# A nanobody against cytochrome c551

The target is cytochrome c551 from Thermoactinomycetaceae: MRKGWGFAAGVLLLLAACAPQQGQEQNSEPASPKTVYNNNCASCHGGNLEGGAGPSLKKVGNRYSAKDIEQVIQNGKGQMPAQNQLSDQERSKLASWLAEKK

The starting nanobody is: QVQLVESGGGLVQAGGSLRLSCAASGSISSFIAMGWYRQAPGKQRELVAAISREGKTNYADSVKGRFTLSRDNAKNTVYLQMNSLKPEDTAVYYCNVVYRRMYWGQGTQVTVSS

In silico complex, binder last:
């Protein structure tokens, strides 16, 4: 009785279950907005938001909403490149944090 | 696409000086900004100094008056002259450029002994 070929078919079910729940999340928990700013923005906008290669951001929330800022970060503007390395959560939190600067 | 090689790190006594170099694999005149970050043990990475294409500089408050950022476009190199070094300056120093995106060097260790 050497007809065990059908038992190997159970492995196919395991392979079909190789869609892990992690597929929904490629990002870890987002860093704080200040950390994201320091690592991604400060070389152009200054460590204290004072400006440099880019304009000062000390009062950017007086001119732009969080949504406006998020679009600038996502798309770039003029010679400011798009910040495509940021996750959606990092970008949203950074934009909200910057919108508070008045 | 852009390769950055840092050099000039090492061990130095407090009050001493070091000069860091960052050689780039492209014309540095085309970069929007160039500079240095550092990361001390157990701390977040922070901007140390940056220079724009037009030559405008930014310095962290903790290094102003002690560190000087300069560039040599002919050598495609950015320099960080670090004077009056303190133990608090101990960190890995990373070269950074902004072009179409951000590029990072592998880092060079600076250790300041008391």
């Amino acid at each position: 009785m050497r007809k065990g070929w059908g038992f190997a078919a159970g492995v196919l079910l395991l392979l079909a279950a190789c869609a892990p729940q992690q597929g929904q999340e490629q990002n870890s928990e987002p860093a704080s907005p200040k950390t994201v700013y320091n690592n991604n923005c400060a070389s152009c906008h200054g460590g204290n938001l004072e400006g440099g290669a880019g304009p000062s951001l000390k009062k950017v929330g007086n001119r732009y909403s969080a949504k406006d800022i998020e679009q600038v970060i996502q798309n770039g503007k003029g010679q400011m490149p798009a910040q495509n390395q940021l996750s959606d959560q990092e970008r949203s939190k950074l934009a909200s944090w910057l919108a508070e600067k008045k | 696409q852009v390769q950055l090689v840092e050099s000039g790190g090492g061990l130095v006594q407090a009050g001493g000086s070091l000069r860091l170099s960052c050689a780039a694999s492209g014309s540095i005149s085309s970069f929007i900004a160039m500079g240095w970050y550092r990361q001390a043990p157990g701390k977040q990475r922070e901007l140390v100094a940056a220079i724009s294409r037009e030559g405008k500089t930014n310095y962290a408050d903790s290094v102003k008056g002690r560190f000087t950022l300069s560039r040599d476009n002919a050598k495609n190199t950015v320099y960080l002259q670090m004077n009056s070094l303190k133990p608090e300056d101990t960190a890995v120093y990373y070269c950074n450029v902004v072009y179409r995106r951000m590029y990072w060097g592998q880092g060079t260790q600076v250790t300041v002994s008391s």

Residues are numbered sequentially along each chain, with no antibody numbering scheme. The site combines a helical stretch of the target (Thr35, Asn38 to Asn40), a glycine-rich loop from Ala42 to Ala53, and a loop carrying Gln79, Pro81 and Ala82. The nanobody meets it with its binding loops, the CDRs, and with framework residues such as Tyr37 and Leu47.

All structures and outcomes here come from a prediction model, and real binding may differ. Each mutant is built on, and compared with, the best nanobody so far, called the parent sequence.

## CDR1 and CDR3

The first mutant combines Ile32→Pro and Met102→Ile, whose original side chains rest on target Pro81 and Asn40 respectively. It is predicted to bind worse. Both contacts survive and Ile102 also reaches target Gln85, but the nanobody loses hydrogen bonds from Tyr37 to target Ser43 and from Asn58 to target Glu50. The added packing apparently does not repay these losses.

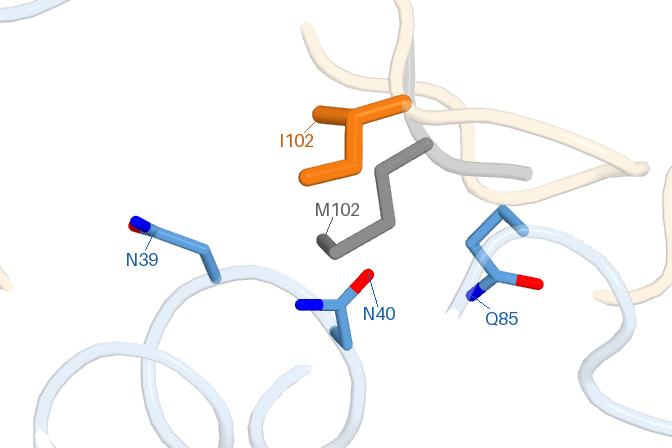
Met102→Ile near target Asn39, Asn40 and Gln85, with the old binder laid onto the new pose (old side chain gray, new orange, target blue). Throughout, dashed lines are the polar contacts of just the one model drawn; the text counts only contacts that most of the models share.

Met34→Thr alters a residue with no steady target contact, while Met102→Asn replaces the side chain lying against target Asn40. Predicted affinity decreases. Asn102 hydrogen-bonds to that residue's backbone and Thr34 makes no steady contact. The short amide may be a poor trade for methionine's packing, though the two mutations cannot be separated.

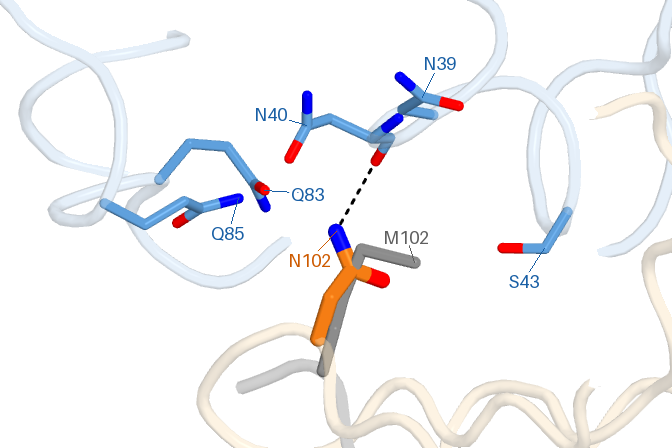
Met102→Asn near target Asn39, Asn40 and Ser43.

Ile28→Val comes with Ala33→Ser. Ile28 has no lasting contact, and Ala33 only grazes target Ser43, Cys44 and Ala53. The pair is predicted to stabilize the complex and enters the parent sequence. Ser33 hydrogen-bonds to the backbone of target Ser43, although nanobody Val98 stops packing on target Cys44. A hydroxyl that finds a partner while adding little bulk is a plausible cause, but Val28 could contribute indirectly.

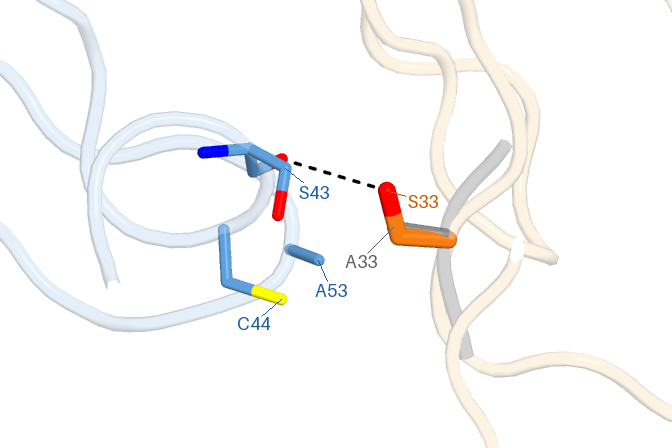
Ala33→Ser beside target Ser43, Cys44 and Ala53.

## Around the glycine-rich loop

Ile32→Phe, Arg53→Ser and Asn58→Tyr come together. Ile32 now only brushes target Cys44, Ala53, Gln79 and Pro81; Arg53 hydrogen-bonds to target Gln79, and Asn58 to target Glu50 and the Gly51 backbone. By the model, this mutant is far less likely to bind. Phe32 packs more closely and Tyr58 lies on target Gly46, Gly47 and Glu50, but the hydrogen bonds from positions 53 and 58 vanish. Aromatic surface seems a poor substitute for them.

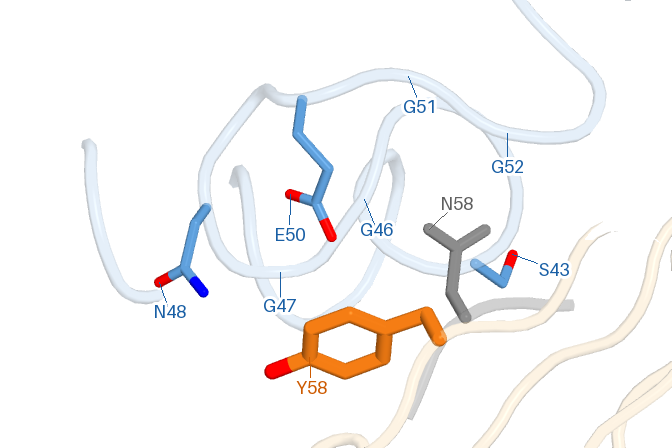
Asn58→Tyr beside target Gly46, Gly47, Glu50 and Gly51.

Ile32→Leu, on its own, rearranges that lightly touching side chain. Predicted affinity is essentially unchanged, and the parent sequence stays. Leu32 skims target Ala53, Gln79 and Pro81, while nanobody Arg45 gains a hydrogen bond to target Asn39. So loose a contact probably accommodates either isomer.

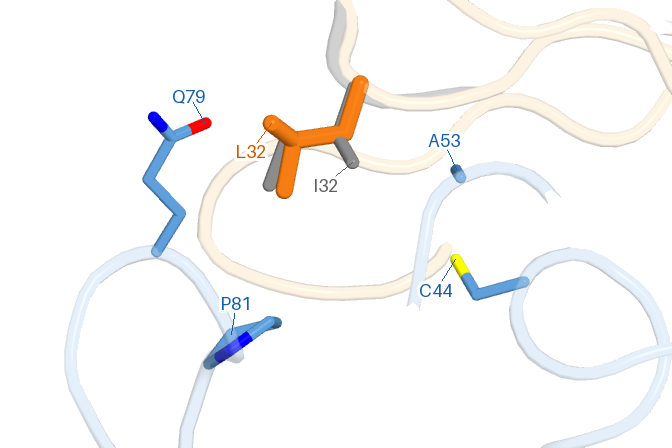
Ile32→Leu near target Cys44, Ala53, Gln79 and Pro81.

Arg53→Lys changes the partner of target Gln79, and Arg100→Met a residue just grazing target Pro81 and Ala82. The mutant is predicted to bind worse. Lys53 holds no steady contact and Met100 hardly meets Pro81. Lysine keeps the charge but may lack the reach and geometry of arginine's guanidinium group.

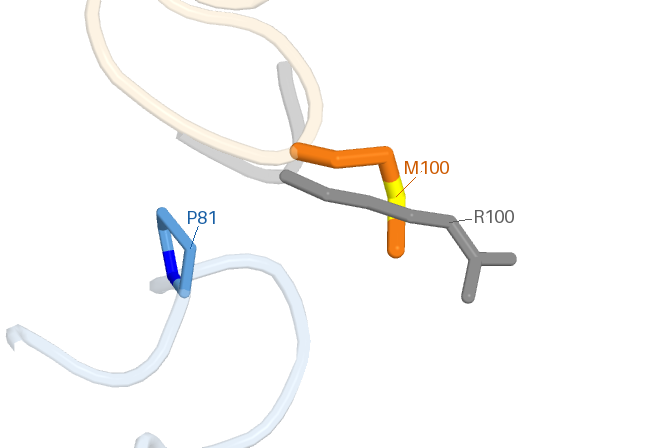
Arg100→Met near target Pro81.

Ser52→Asp alone replaces a small residue nestled against target Ala53. It is predicted to destabilize the complex greatly. Asp52 still packs there, but nanobody Asn58 loses its hydrogen bonds to target Glu50 and Gly51. A carboxylate is costly to bury against alanine, and may disturb the neighboring contacts.

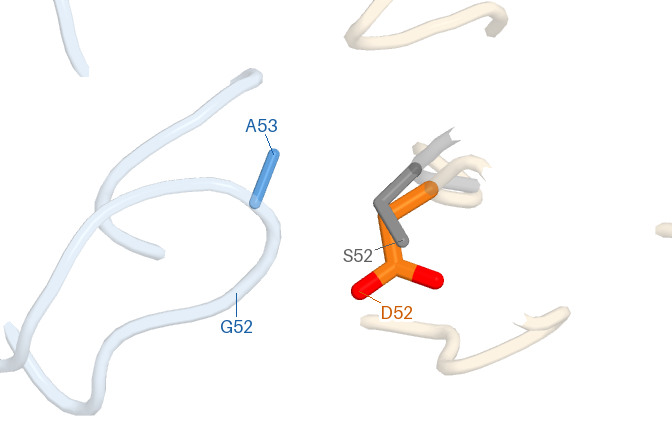
Ser52→Asp beside target Gly52 and Ala53.

## The surface around target Ser43

Ser33→Lys and Asn96→Ser alter a residue hydrogen-bonded to the backbone of target Ser43 and another that lightly touches Ser43. Predicted affinity decreases sharply, and the model finds no reliable placement for the nanobody. A long, charged lysine probably cannot fit where serine sits, although Ser96 may share responsibility.

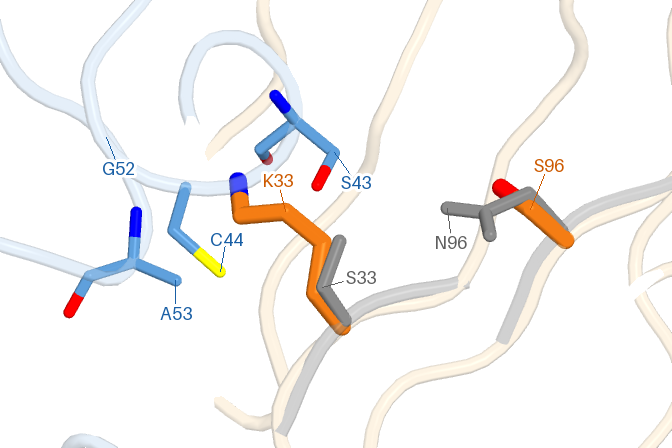
Ser33→Lys and Asn96→Ser laid onto the earlier pose, near target Ser43, Cys44 and Ala53.

Ser52→Thr accompanies Val98→Leu and Tyr99→Phe. Ser52 sits against target Ala53, Val98 skims target Ser43 and Pro81, and Tyr99 skims Pro81. Conservative as these mutations look, the model rates binding far less likely. No dependable pose emerges, so crowding at 52 or 98 is only a conjecture.

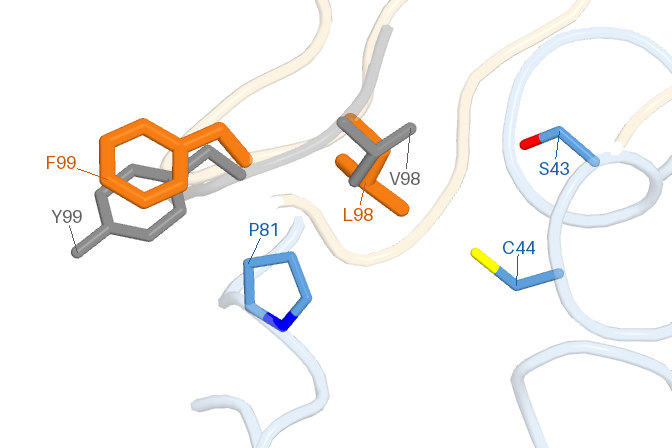
Val98→Leu and Tyr99→Phe laid onto the earlier pose, near target Ser43, Cys44 and Pro81.

Ala50→Lys and Asn96→Arg replace residues that respectively pack against and graze target Ser43. This mutant is predicted to bind much worse, with no well-defined docking. Long cationic side chains likely overfill the space around Ser43, where no acidic partner is in contact.

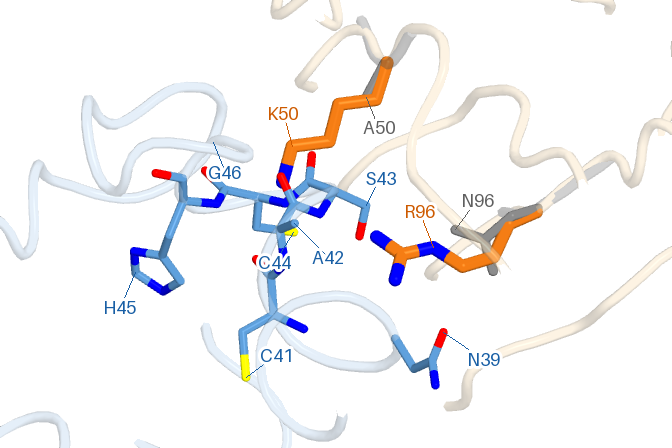
Ala50→Lys and Asn96→Arg laid onto the earlier pose, near target Ala42, Ser43 and Cys44.

## Along the rim of the site

Ile32→Val and Arg100→Pro change residues lightly touching target Pro81 and its surroundings, while Arg53→Phe replaces the hydrogen-bond donor to target Gln79. A large decrease in affinity is predicted. Val32 and Pro100 remain marginal, Phe53 finds no steady partner, and Asn58 loses its bonds to target Glu50 and Gly51. Weakened polar anchoring is a likely reason, and proline may also distort CDR3.

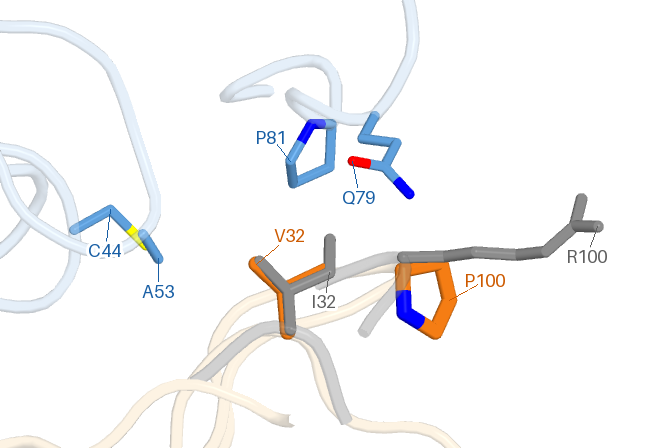
Ile32→Val and Arg100→Pro near target Cys44, Ala53, Gln79 and Pro81.

Ser52→Asn and Met102→Gln exchange the residues packed on target Ala53 and Asn40. They are predicted to destabilize the complex severely, leaving its geometry uncertain. Suspicion falls on Asn52, since every larger residue tried there accompanies a steep decline.

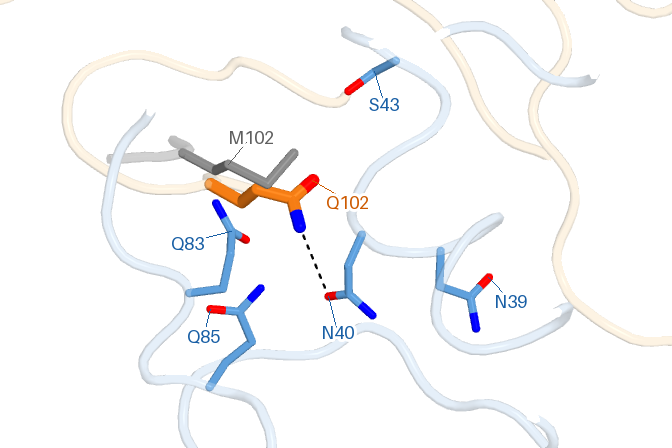
Met102→Gln near target Asn39, Asn40 and Ser43.

Ser33→Asn alters the hydrogen-bond partner of target Ser43, alongside Tyr99→Trp and Arg100→Lys at the edge of target Pro81. The model makes this mutant less likely to bind. Asn33 keeps the backbone bond and packs on target Cys44 and Ala53, and nanobody Ile32 and Val98 gain packing too. Asn58, however, trades target Glu50 and Gly51 for the Ser43 backbone, which may outweigh those gains.

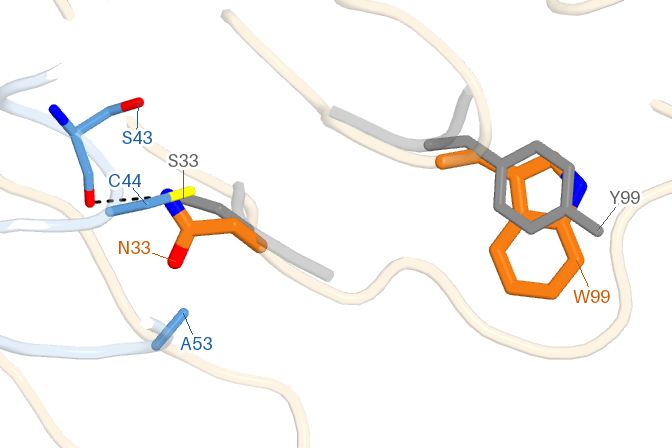
Ser33→Asn and Tyr99→Trp, with target Ser43, Cys44 and Ala53.

## From CDR2 to the target helix

Ser33→Val, Asn58→Tyr and Met102→Asn replace residues bonded to target Ser43, bonded to target Glu50 and Gly51, and packed on target Asn40, respectively. Predicted affinity falls steeply. The nanobody shifts: Val33 lies on target Ser43 and Cys44, Tyr58 on target Ala42 and Gly47, and Asn102 merely grazes target Pro81. Framework Leu47 gains a backbone bond to target Asn39, but Tyr37 and Gln44 lose theirs to the helix. The hydrogen bonds at 33 and 58 may help hold the original orientation.

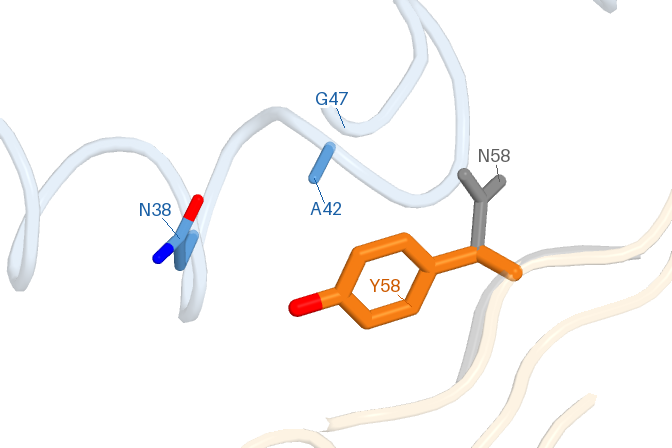
Asn58→Tyr near target Asn38, Ala42 and Gly47, with the old binder laid onto the new pose.

Ile32→Asn, Asn58→Arg and Met102→Tyr change a light contact near target Pro81, the link to target Glu50 and Gly51, and the packing on target Asn40. The mutant is predicted to bind far worse and has no trustworthy pose. Arginine could in principle pair with Glu50 but may be too long here; no single mutation can be blamed.

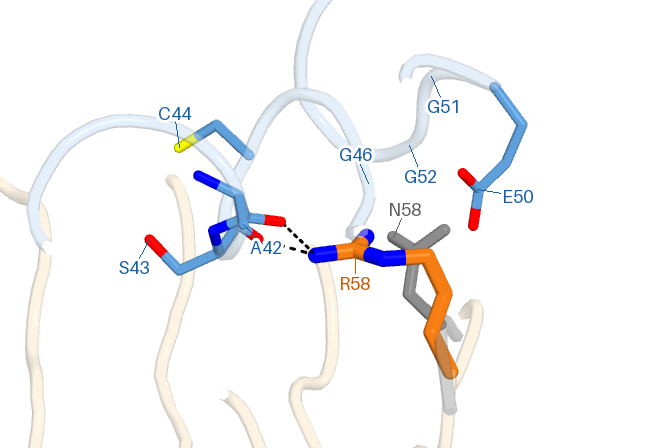
Asn58→Arg near target Ser43, Glu50 and Gly51.

## CDR3 and its neighbors

Asn96→Ile alone replaces an amide that just reaches target Ser43. Predicted affinity increases, and Ile96 joins the parent sequence. It too only grazes Ser43, while nanobody Ile32 now packs on target Cys44 and Tyr37 eases off Ser43. The contacts do not clearly explain the gain; a hydrophobic, β-branched residue may steady the base of CDR3.

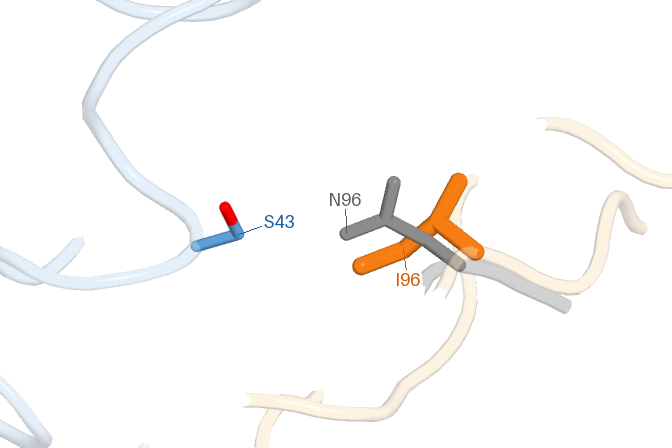
Asn96→Ile beside target Ser43.

Arg53→Val, Ile96→Thr and Tyr99→Ile alter residues that now only brush target Gln79, Ser43 and Pro81, respectively. Together they are predicted to destabilize the complex strongly. Val53 and Thr96 have no steady contact, Ile99 remains peripheral, and Ile32 loses its packing on target Cys44. Such modest changes explain little, though both Arg53 and the helpful Ile96 are gone.

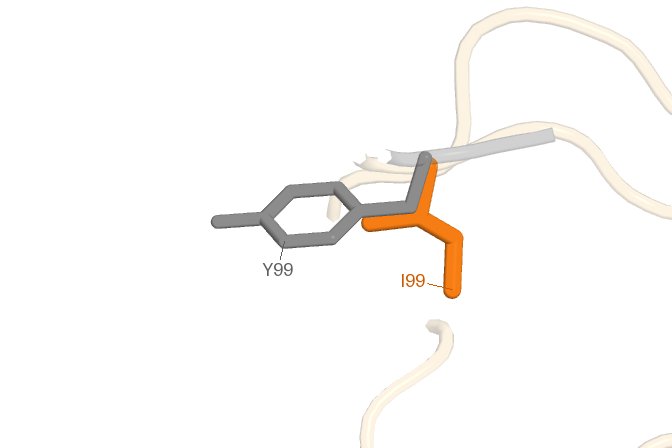
Tyr99→Ile, with no target residue close enough to be drawn.

Met34→Thr, Tyr99→Thr and Met102→Gln come together. Met34 has no steady contact, Tyr99 skims target Pro81, and Met102 now only grazes target Asn39, Asn40 and Ser43. The mutant is predicted to bind better and becomes the parent sequence. Gln102 hydrogen-bonds to target Ser43 and the Asn39 backbone, while neither threonine gains a contact. Nanobody Ile32 moves from target Cys44 to Pro81, Val98 packs on Cys44, and Gln44 on target Thr35. Glutamine's length and amide plausibly suit this polar patch, although its effect is not isolated and its earlier pairing with Asn52 fares badly.

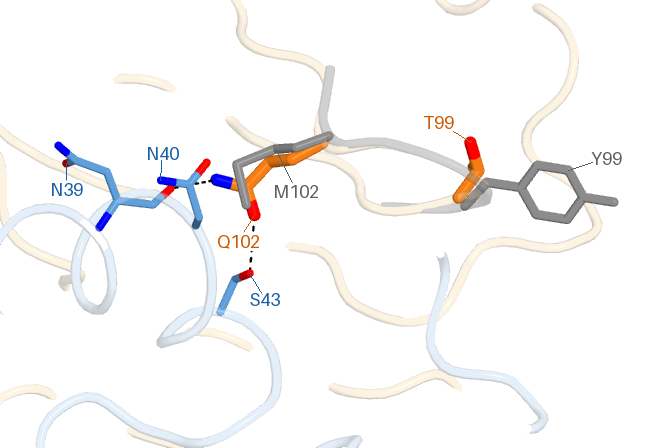
Met102→Gln and Tyr99→Thr, with target Asn39, Asn40 and Ser43.

## What the target asks of a binder

The best design carries Ile28→Val, Ala33→Ser, Met34→Thr, Asn96→Ile, Tyr99→Thr and Met102→Gln. It has a confidently modelled interface and is predicted to bind far better than the starting nanobody.

Its sequence is: QVQLVESGGGLVQAGGSLRLSCAASGSVSSFISTGWYRQAPGKQRELVAAISREGKTNYADSVKGRFTLSRDNAKNTVYLQMNSLKPEDTAVYYCIVVTRRQYWGQGTQVTVSS

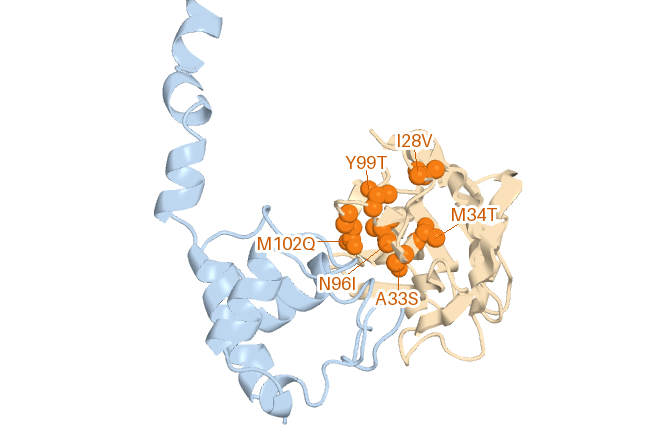
The final complex, with the target pale blue, the nanobody pale orange and side chains that differ from the start as orange spheres.

The predictions favor compact polar residues that satisfy the target's backbone: Ser33 facing target Ser43, Asn58 facing target Glu50 and Gly51, and the longer Gln102 bridging target Asn39 and Ser43. Framework Tyr37, Gln44 and Asp61 add hydrogen bonds to target Asn38, Thr35 and Asn48, and nanobody Leu47, Lys56 and Val98 supply packing. Isoleucine is favored at 96, and either isoleucine or leucine serves at 32. Arg53 is worth keeping, since every mutant lacking it is predicted to bind worse, though always with other mutations present.

The model favors keeping Ala50 and Ser52 small. It disfavors aspartate at 52 and combinations that put long, charged side chains beside target Ser43 or gain packing at the expense of Asn58's hydrogen bonds to the glycine-rich loop.